A nanobody against the sulfur carrier protein ThiS

The surface this nanobody covers on ThiS, a sulfur carrier protein from Brevibacterium sp. S111, is a patch of beta strands and neighbouring loops. The strands present mostly small, nonpolar side chains and an aspartate, while the loops mix glycines with polar and charged residues. None of these binders has been made or tested, and all structures and outcomes are computed.

Target sequence: MTRSASTPRAAHSPSIVLNGERRELTTSSALDLVAEVTGRQLHSDGTPADGGRLGIAVAVDGEVIRRGMWSDFTLSDGHTVDIVTAVQGG

Starting nanobody: QVQLVESGGGVVQAGGSLRLSCAASGSTSGIIRMAWYRQAPGNVRRLVAAIRSADGRTNYEDSVRGRFTISRDNAENTVSLQMNSLKPEDTAIYYCNVIARDEDTDEPYTSWGQGTQVTVSS

This is the structural model for those sequences.
């Protein structure tokens, strides 16, 4: 078991790779991450509180997490997360 | 569903180049994003590069940025990974991955290829 005393950020700030870019993980669930990224308030089943549509897909480590399971999916240090939106025309 | 077939893997000396190809077939109109992952022995599968269908935006893992290029070519729903300046740490099984919407249910799903081995010798 190896600890790095010279990089306290790594010891105290879990990180993920979101859409190919590393960022600090500030939320615990996929639901909370989606809410943060989209700026939307979401019910626990992943539907927007304002009644609109949420046209996105979420995958972690290459596997789709169904919208109804976002609240139960715990994000961890090292997860690769894809959040992709629906095609805007075309 | 989308089916994926990778090709282009092999053995190459450090400093060399390889080009991987991934052909998608089946229900390809729903493809949202195509990507390459890799898995070295004893490690988890990790993202290498991705390209979005809507706008062609690309993303890369930091260790391959500037050396690898993901692109879609004019062959329908084919994605390629040009790998230059290869290093022994690039040795892995490379997998093609897609995120797509199911035509009937509109639910997102993923598919994986079977993988193609890339071995970089020093």
């Amino acid at each position: 078991m190896t600890r790095s005393a010279s990089t306290p950020r790594a010891a105290h700030s879990p990180s993920i790779v979101l859409n190919g870019e590393r960022r600090e993980l500030t939320t615990s669930s996929a639901l909370d991450l989606v809410a943060e990224v989209t700026g939307r308030q979401l019910h626990s089943d992943g539907t927007p509180a304002d009644g609109g549509r949420l046209g996105i897909a979420v995958a972690v480590d290459g596997e789709v997490i169904r919208r109804g399971m976002w609240s139960d999916f715990t994000l961890s240090d090292g997860h690769t997360v894809d959040i992709v939106t629906a095609v805007q025309g075309g | 569903q989308v089916q994926l077939v990778e090709s282009g893997g092999g053995v190459v000396q450090a400093g060399g180049s390889l080009r991987l190809s991934c052909a998608a077939s089946g229900s390809t109109s729903g493809i949202i994003r195509m990507a390459w992952y890799r898995q070295a022995p004893g490690n988890v599968r990790r993202l290498v590069a991705a390209i979005r269908s809507a706008d062609g935006r690309t993303n890369y893992e930091d260790s391959v940025r500037g050396r690898f290029t993901i692109s879609r070519d004019n062959a329908e729903n084919t994605v390629s990974l040009q790998m230059n300046s290869l290093k022994p740490e690039d040795t892995a099984i490379y997998y093609c991955n897609v995120i797509a919407r199911d035509e009937d249910t509109d639910e997102p799903y993923t598919s994986w290829g079977q993988g193609t081995q890339v071995t970089v010798s020093s």

Residues are numbered sequentially along each chain, without an antibody numbering scheme. Replacements are always in the binder, and the residues they touch belong to the target. Each mutant is built on the best design so far, called the working design.

Problem: Ala54 in CDR2 has no steady partner, while Ile99 in CDR3 packs against Ala59 and Asp82. Is Ala54Glu + Ile99Thr affinity-enhancing, affinity-reducing or neutral?

Solution: Strongly affinity-reducing, the prediction says, and no reliable pose emerges. Threonine may offer too little nonpolar surface, though the new glutamate could share the blame.

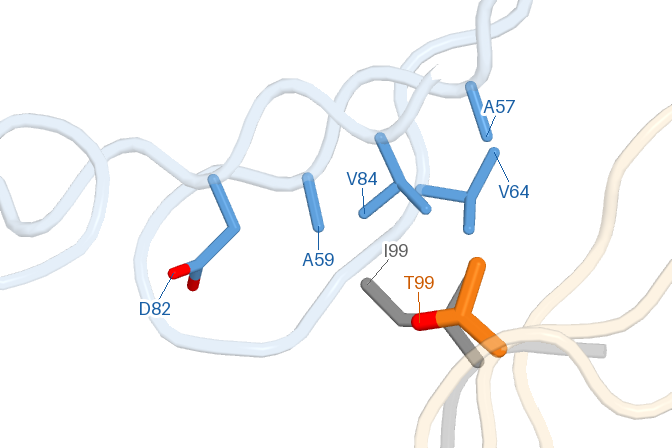
Ile99Thr near target Ala59 and Asp82, with the old side chain gray, the new one orange and target residues blue. Each close-up shows one of several predicted models, with close polar atoms joined by dashes; the description keeps to bonds found in a majority of the models.

Problem: Arg33 in CDR1 rests against Asp82 and forms a salt bridge with it. Could Arg33Gln give a tighter hold?

Solution: No, the predicted hold is far looser, and the binder cannot be placed with confidence. Neutral glutamine cannot keep the salt bridge, which this starting design seems to need.

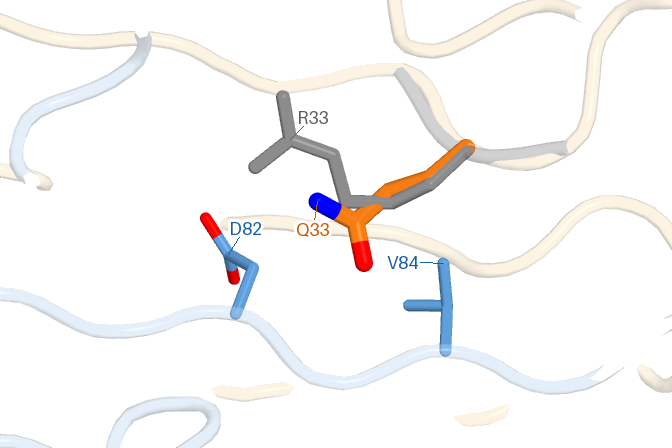
Arg33Gln laid onto the earlier design's pose, beside target Asp82 and Val84.

Problem: Ile99 sits against Ala59 and Asp82, and Tyr109, also in CDR3, grazes Val64. How would a version with Ile99Leu + Tyr109Ile compare?

Solution: Predicted affinity is comparable, so the working design stays. Leu99 lightly touches Ala59, Val64, Asp82 and Val84, Ile109 still grazes Val64, and the binder's Asn59 picks up Gly20. Leucine's similar size and nonpolar character probably make it a passable substitute here.

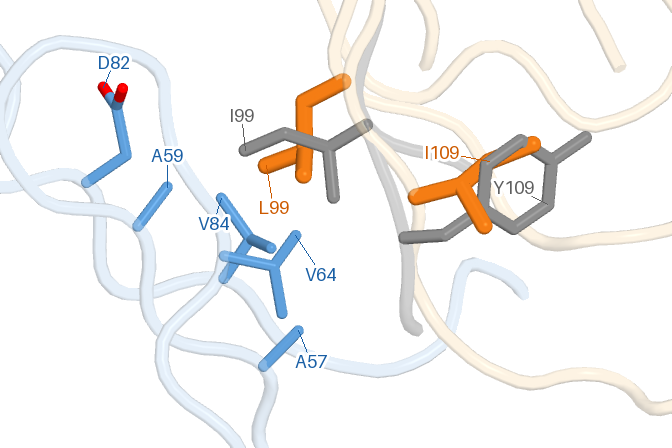
Ile99Leu + Tyr109Ile with target Ala57, Ala59, Val64, Asp82 and Val84.

Problem: Tyr109 has only that glancing contact with Val64. In which category does Tyr109Leu fall?

Solution: It is computed to be affinity-neutral and is not kept. Leucine touches Val64 just as lightly, while the binder's Ile99 gains packing there. The tyrosine ring seems to contribute little.

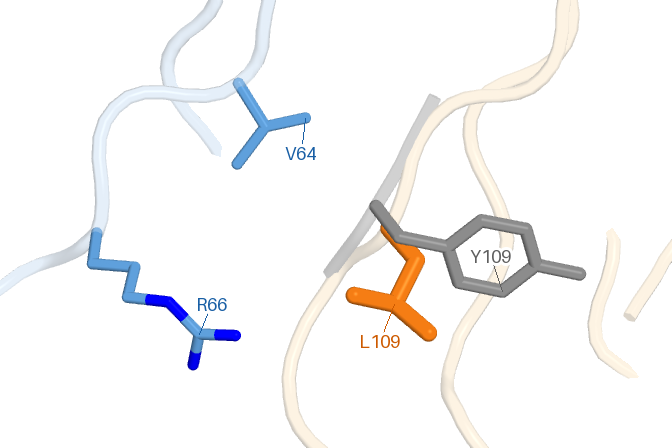
Tyr109Leu near target Val64 and Arg66.

Problem: Thr110 in CDR3 hydrogen-bonds to the Gly62 backbone and packs against Glu63 and Val64. Could Thr110Ser tighten the hold?

Solution: Yes, the modelled hold is much tighter, and this becomes the working design. Serine keeps the Gly62 bond and adds hydrogen bonds to Glu63 and the Val64 backbone. Shedding the methyl group probably lets the hydroxyl settle closer to this loop.

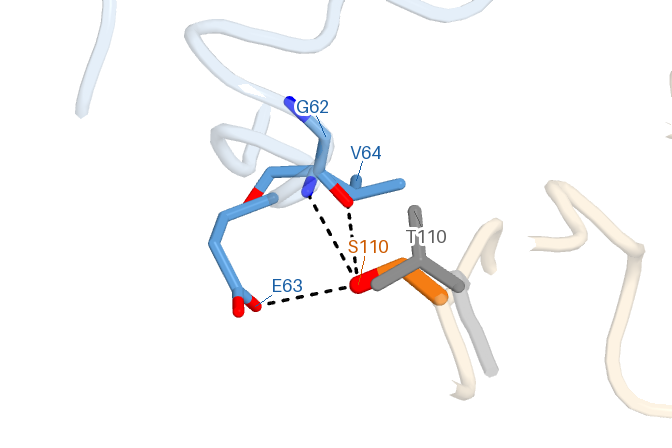
Thr110Ser beside target Gly62, Glu63 and Val64.

Problem: In CDR1, Ile32 packs against Val84, and Arg33 now only brushes Asp82. How would Ile32Leu + Arg33Gln compare?

Solution: Predicted affinity is higher, and both replacements are carried forward. Leu32 packs against Ala86, while Gln33 lightly touches Asp82 and Val84. With the salt bridge already gone, losing arginine probably costs less than before, but neither change can be credited alone.

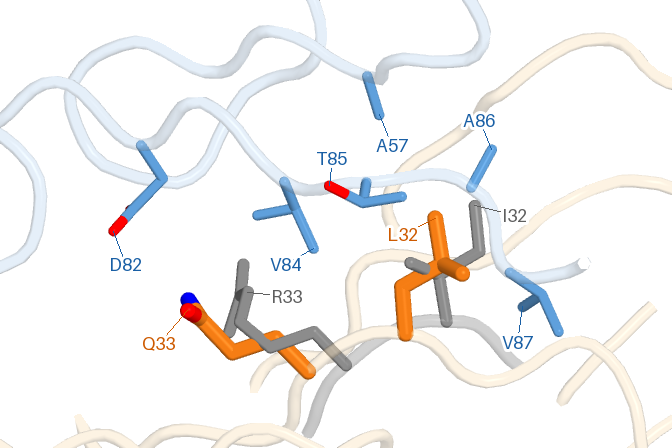
Ile32Leu + Arg33Gln near target Asp82, Val84 and Ala86.

Problem: Arg52 in CDR2 hydrogen-bonds to Asn19, and Ile99 lies against Ala59 and Asp82. Does Arg52Thr + Ile99Phe enhance affinity, reduce it or leave it alone?

Solution: It sharply reduces predicted affinity. Thr52 has no steady partner, while Phe99 spreads across Ala57, Val58, Ala59, Val64, Asp82 and Val84. The binder's Leu32 gains Val84, but its Ser110 loses both packing and hydrogen bonding with Val64. The ring may crowd serine away, although either replacement could be responsible.

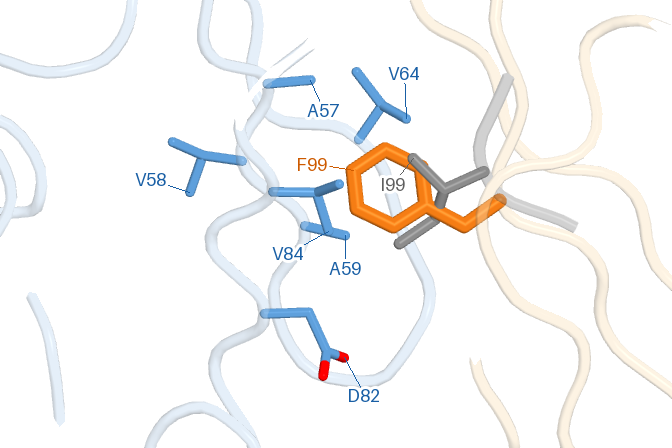
Ile99Phe among target Ala57, Val58, Ala59, Val64, Asp82 and Val84.

Problem: In CDR3, Arg101 skims Ala86 and Gln88, and Pro108 packs against Ala57. Could Arg101Thr + Pro108Leu give a firmer grip?

Solution: No, the computed grip is far looser. Thr101 makes no steady contact, Leu108 still meets Ala57, and the binder's Ser110 stops packing against Val64. Proline's rigidity may help shape the loop, but its loss is not tested separately.

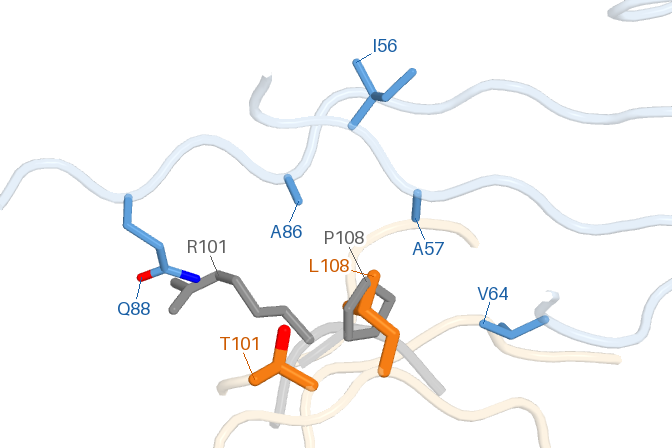
Arg101Thr + Pro108Leu near target Ala57, Val64, Ala86 and Gln88.

Problem: Ile99 still covers Ala59 and Asp82. How would a binder differing only by Ile99Asn fare?

Solution: Its expected affinity is far lower, with no dependable pose. A polar amide is probably a poor match for the largely nonpolar patch around Ala59.

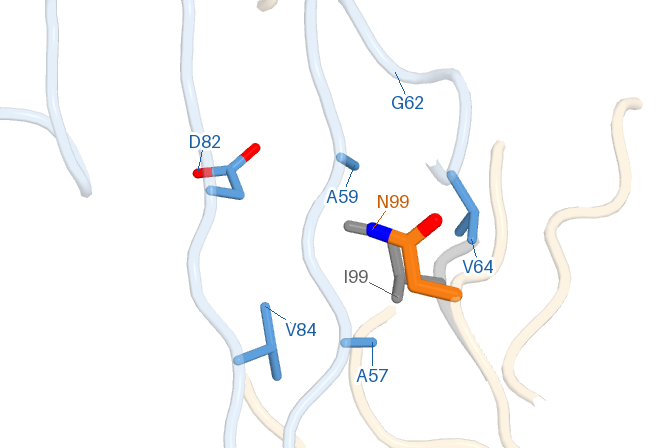
Ile99Asn with target Ala59, Val64, Asp82 and Val84.

Problem: Arg57 in CDR2 hydrogen-bonds to the Asn19 backbone and forms a salt bridge with Glu21. How should Arg57Trp be categorised?

Solution: As strongly affinity-reducing in the model, which finds no convincing pose. Tryptophan removes the charge pairing and brings a bulky ring to a polar loop, and either could explain the drop.

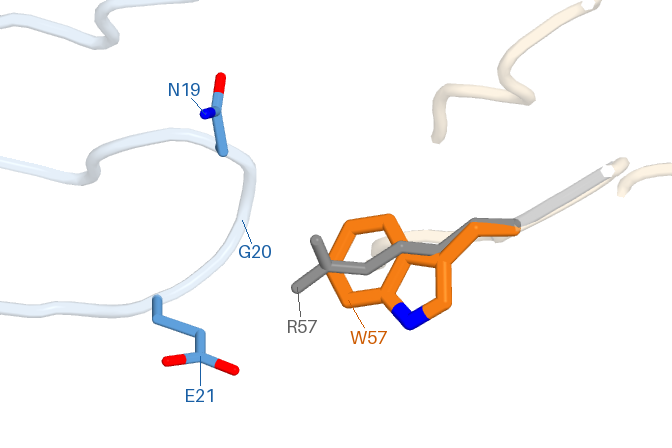
Arg57Trp laid onto the earlier design's pose, near target Asn19, Gly20 and Glu21.

Problem: Arg101 makes only faint contact with Ala86 and Gln88. Could Arg101Leu strengthen the hold?

Solution: No, the predicted hold is looser. Leu101 packs against Gly55 and the binder's Leu32 gains Val84, but Ser110 loses its bond to the Gly62 backbone. The new packing may shift CDR3 at the expense of that bond.

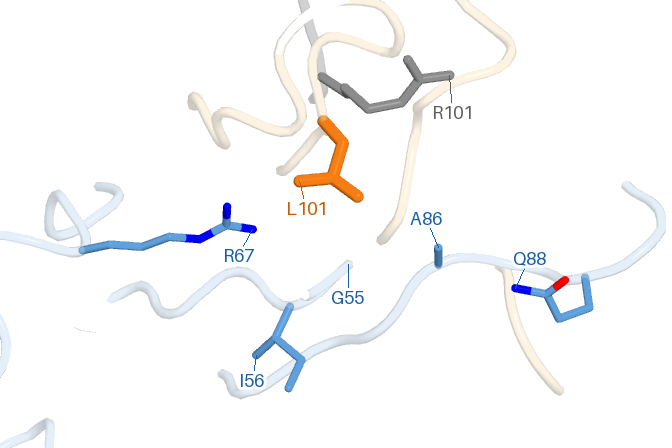
Arg101Leu near target Gly55, Ala86 and Gln88.

Problem: Ile99 packs against Ala59 and Asp82, while Ser110 hydrogen-bonds to Gly62, Glu63 and Val64 and rests on the valine. How would Ile99Leu + Ser110Ala compare?

Solution: Modelled affinity is far lower, and the pose is uncertain. Leucine is tolerated in an earlier mutant, so suspicion falls on the missing hydroxyl, though this pair cannot prove it.

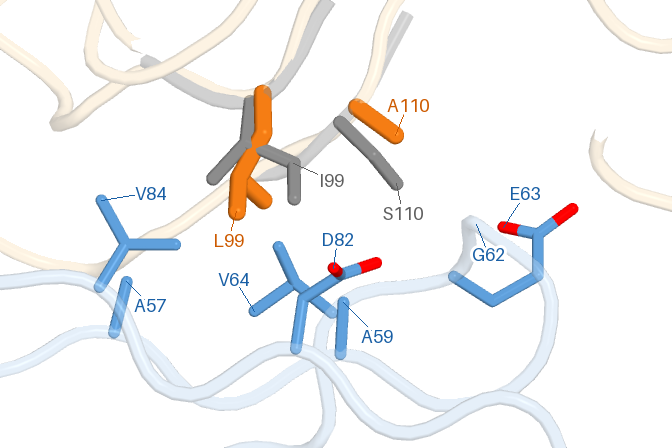
Ile99Leu + Ser110Ala laid onto the earlier design's pose, with target Ala59, Gly62, Glu63, Val64 and Asp82.

Problem: Arg52 reaches Asn19 with a hydrogen bond. Is Arg52Leu enhancing, reducing or neutral?

Solution: It is predicted to be affinity-enhancing and joins the working design. Leu52 gives up the bond and packs against Val84, while the binder's Arg101 settles against Ala86. Covering the valine's nonpolar surface probably outweighs the lost bond, and the shorter threonine tried earlier makes no such contact.

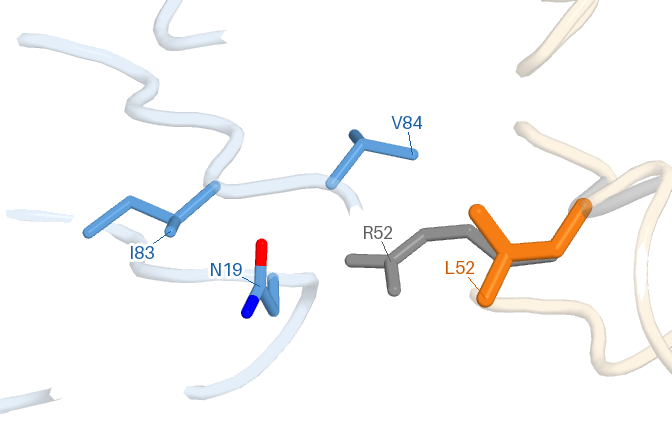
Arg52Leu with target Asn19, Ile83 and Val84.

Problem: Arg101 packs against Ala86, close to the like charge of the target's Arg53, and Ser110 bonds to the stretch from Gly62 to Val64. Could Arg101Leu + Ser110Ile give a tighter hold?

Solution: No, the computed hold is far looser, with no trustworthy pose. Any relief from charge repulsion is apparently outweighed. Isoleucine adds bulk and lacks a hydroxyl, but Arg101Leu also does harm alone in an earlier design, so both may contribute.

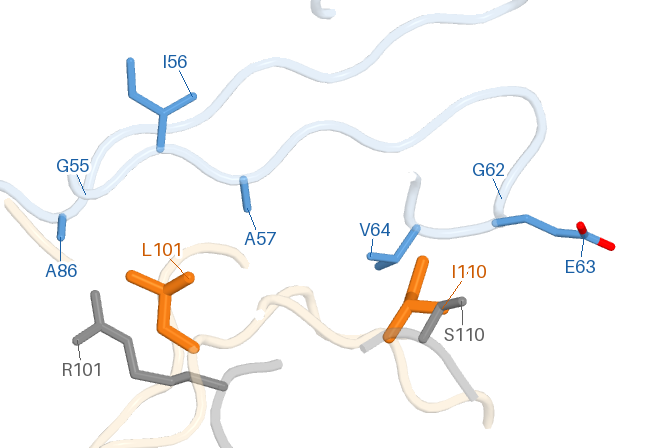
Arg101Leu + Ser110Ile near target Gly55, Gly62, Glu63, Val64 and Ala86.

Problem: Asn59 in CDR2 packs against Gly20, and Tyr109 grazes Val64. How would Asn59Gln + Tyr109Ile compare?

Solution: Predicted affinity is far lower. Gln59 packs against Asn19 and Gly20 and hydrogen-bonds to Asp82 and the Gly20 backbone, while Ile109 still grazes Val64. The binder's Gln33 gains Val84, but Ile99 trades Ala59 and Asp82 for Val64, and Ser110 loses its Val64 bond. Since position 109 tolerates earlier changes, the longer glutamine may be what displaces the binder.

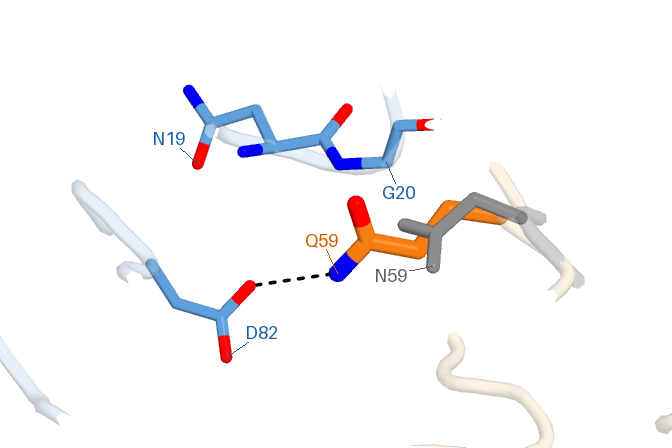
Asn59Gln beside target Asn19, Gly20 and Asp82.

Problem: Ile99 remains seated on Ala59 and Asp82. In which category does Ile99Thr fall on its own?

Solution: Strongly affinity-reducing, by prediction. Threonine only brushes Ala57, Ala59 and Val64. It shares isoleucine's branching but is smaller and more polar, so it probably leaves the site underfilled.

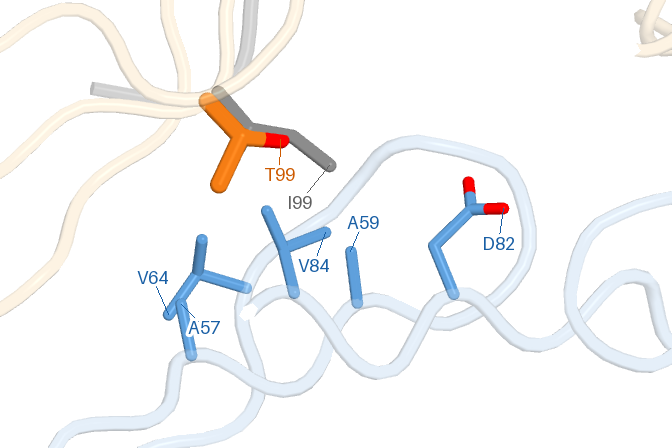
Ile99Thr with target Ala57, Ala59, Val64 and Asp82.

Problem: Asn97 in CDR3 hydrogen-bonds to the Gly62 backbone. Could Asn97Tyr tighten the grip?

Solution: No, the modelled grip is far looser. Tyr97 keeps the bond and packs against Gly62, and the binder's Gln33 gains Val84. However, framework Tyr37 loses its packing with Asp61 and Gly62 and its bond to the Gly62 backbone, suggesting that the new ring crowds it out.

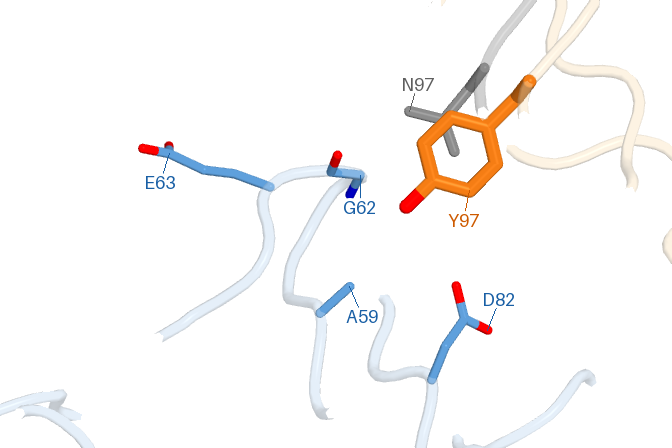
Asn97Tyr near target Ala59, Gly62, Glu63 and Asp82.

The best design carries Ile32Leu + Arg33Gln + Arg52Leu + Thr110Ser. It is predicted to bind far better than the starting nanobody, and its interface is modelled with confidence.

Final sequence: QVQLVESGGGVVQAGGSLRLSCAASGSTSGILQMAWYRQAPGNVRRLVAAILSADGRTNYEDSVRGRFTISRDNAENTVSLQMNSLKPEDTAIYYCNVIARDEDTDEPYSSWGQGTQVTVSS

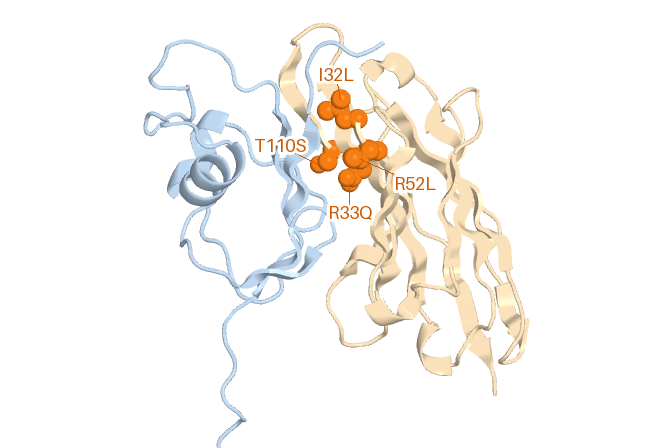
The final complex, with the target pale blue, the binder pale orange and side chains that differ from the start as orange spheres.

The predictions favor a binder that grips the target's Asp61 to Val64 loop with hydrogen bonds, many to its backbone. The binder's Tyr37, Asn97, Ser110 and Trp112 do this job. Position 110 does best with a small hydroxyl side chain, and a ring at 97 is best avoided.

On the target's strands, the predictions favor medium-sized nonpolar side chains: Ile99 over Ala59 and Asp82, and Leu52 on Val84. Around them, the binder's Leu32 meets Ala86, Pro108 meets Ala57 and Val64, and Leu47 meets Thr80. Polar replacements at 99 fare badly, as does the mutant with phenylalanine there. The binder's Arg57 and Arg101 are worth retaining, and probably Asn59 too, while position 109 looks more forgiving and the need for Arg33 depends on the rest of the design. Above all, the predictions discourage adding contacts that disturb the grip around the target's Gly62 or the packing of the binder's Ile99.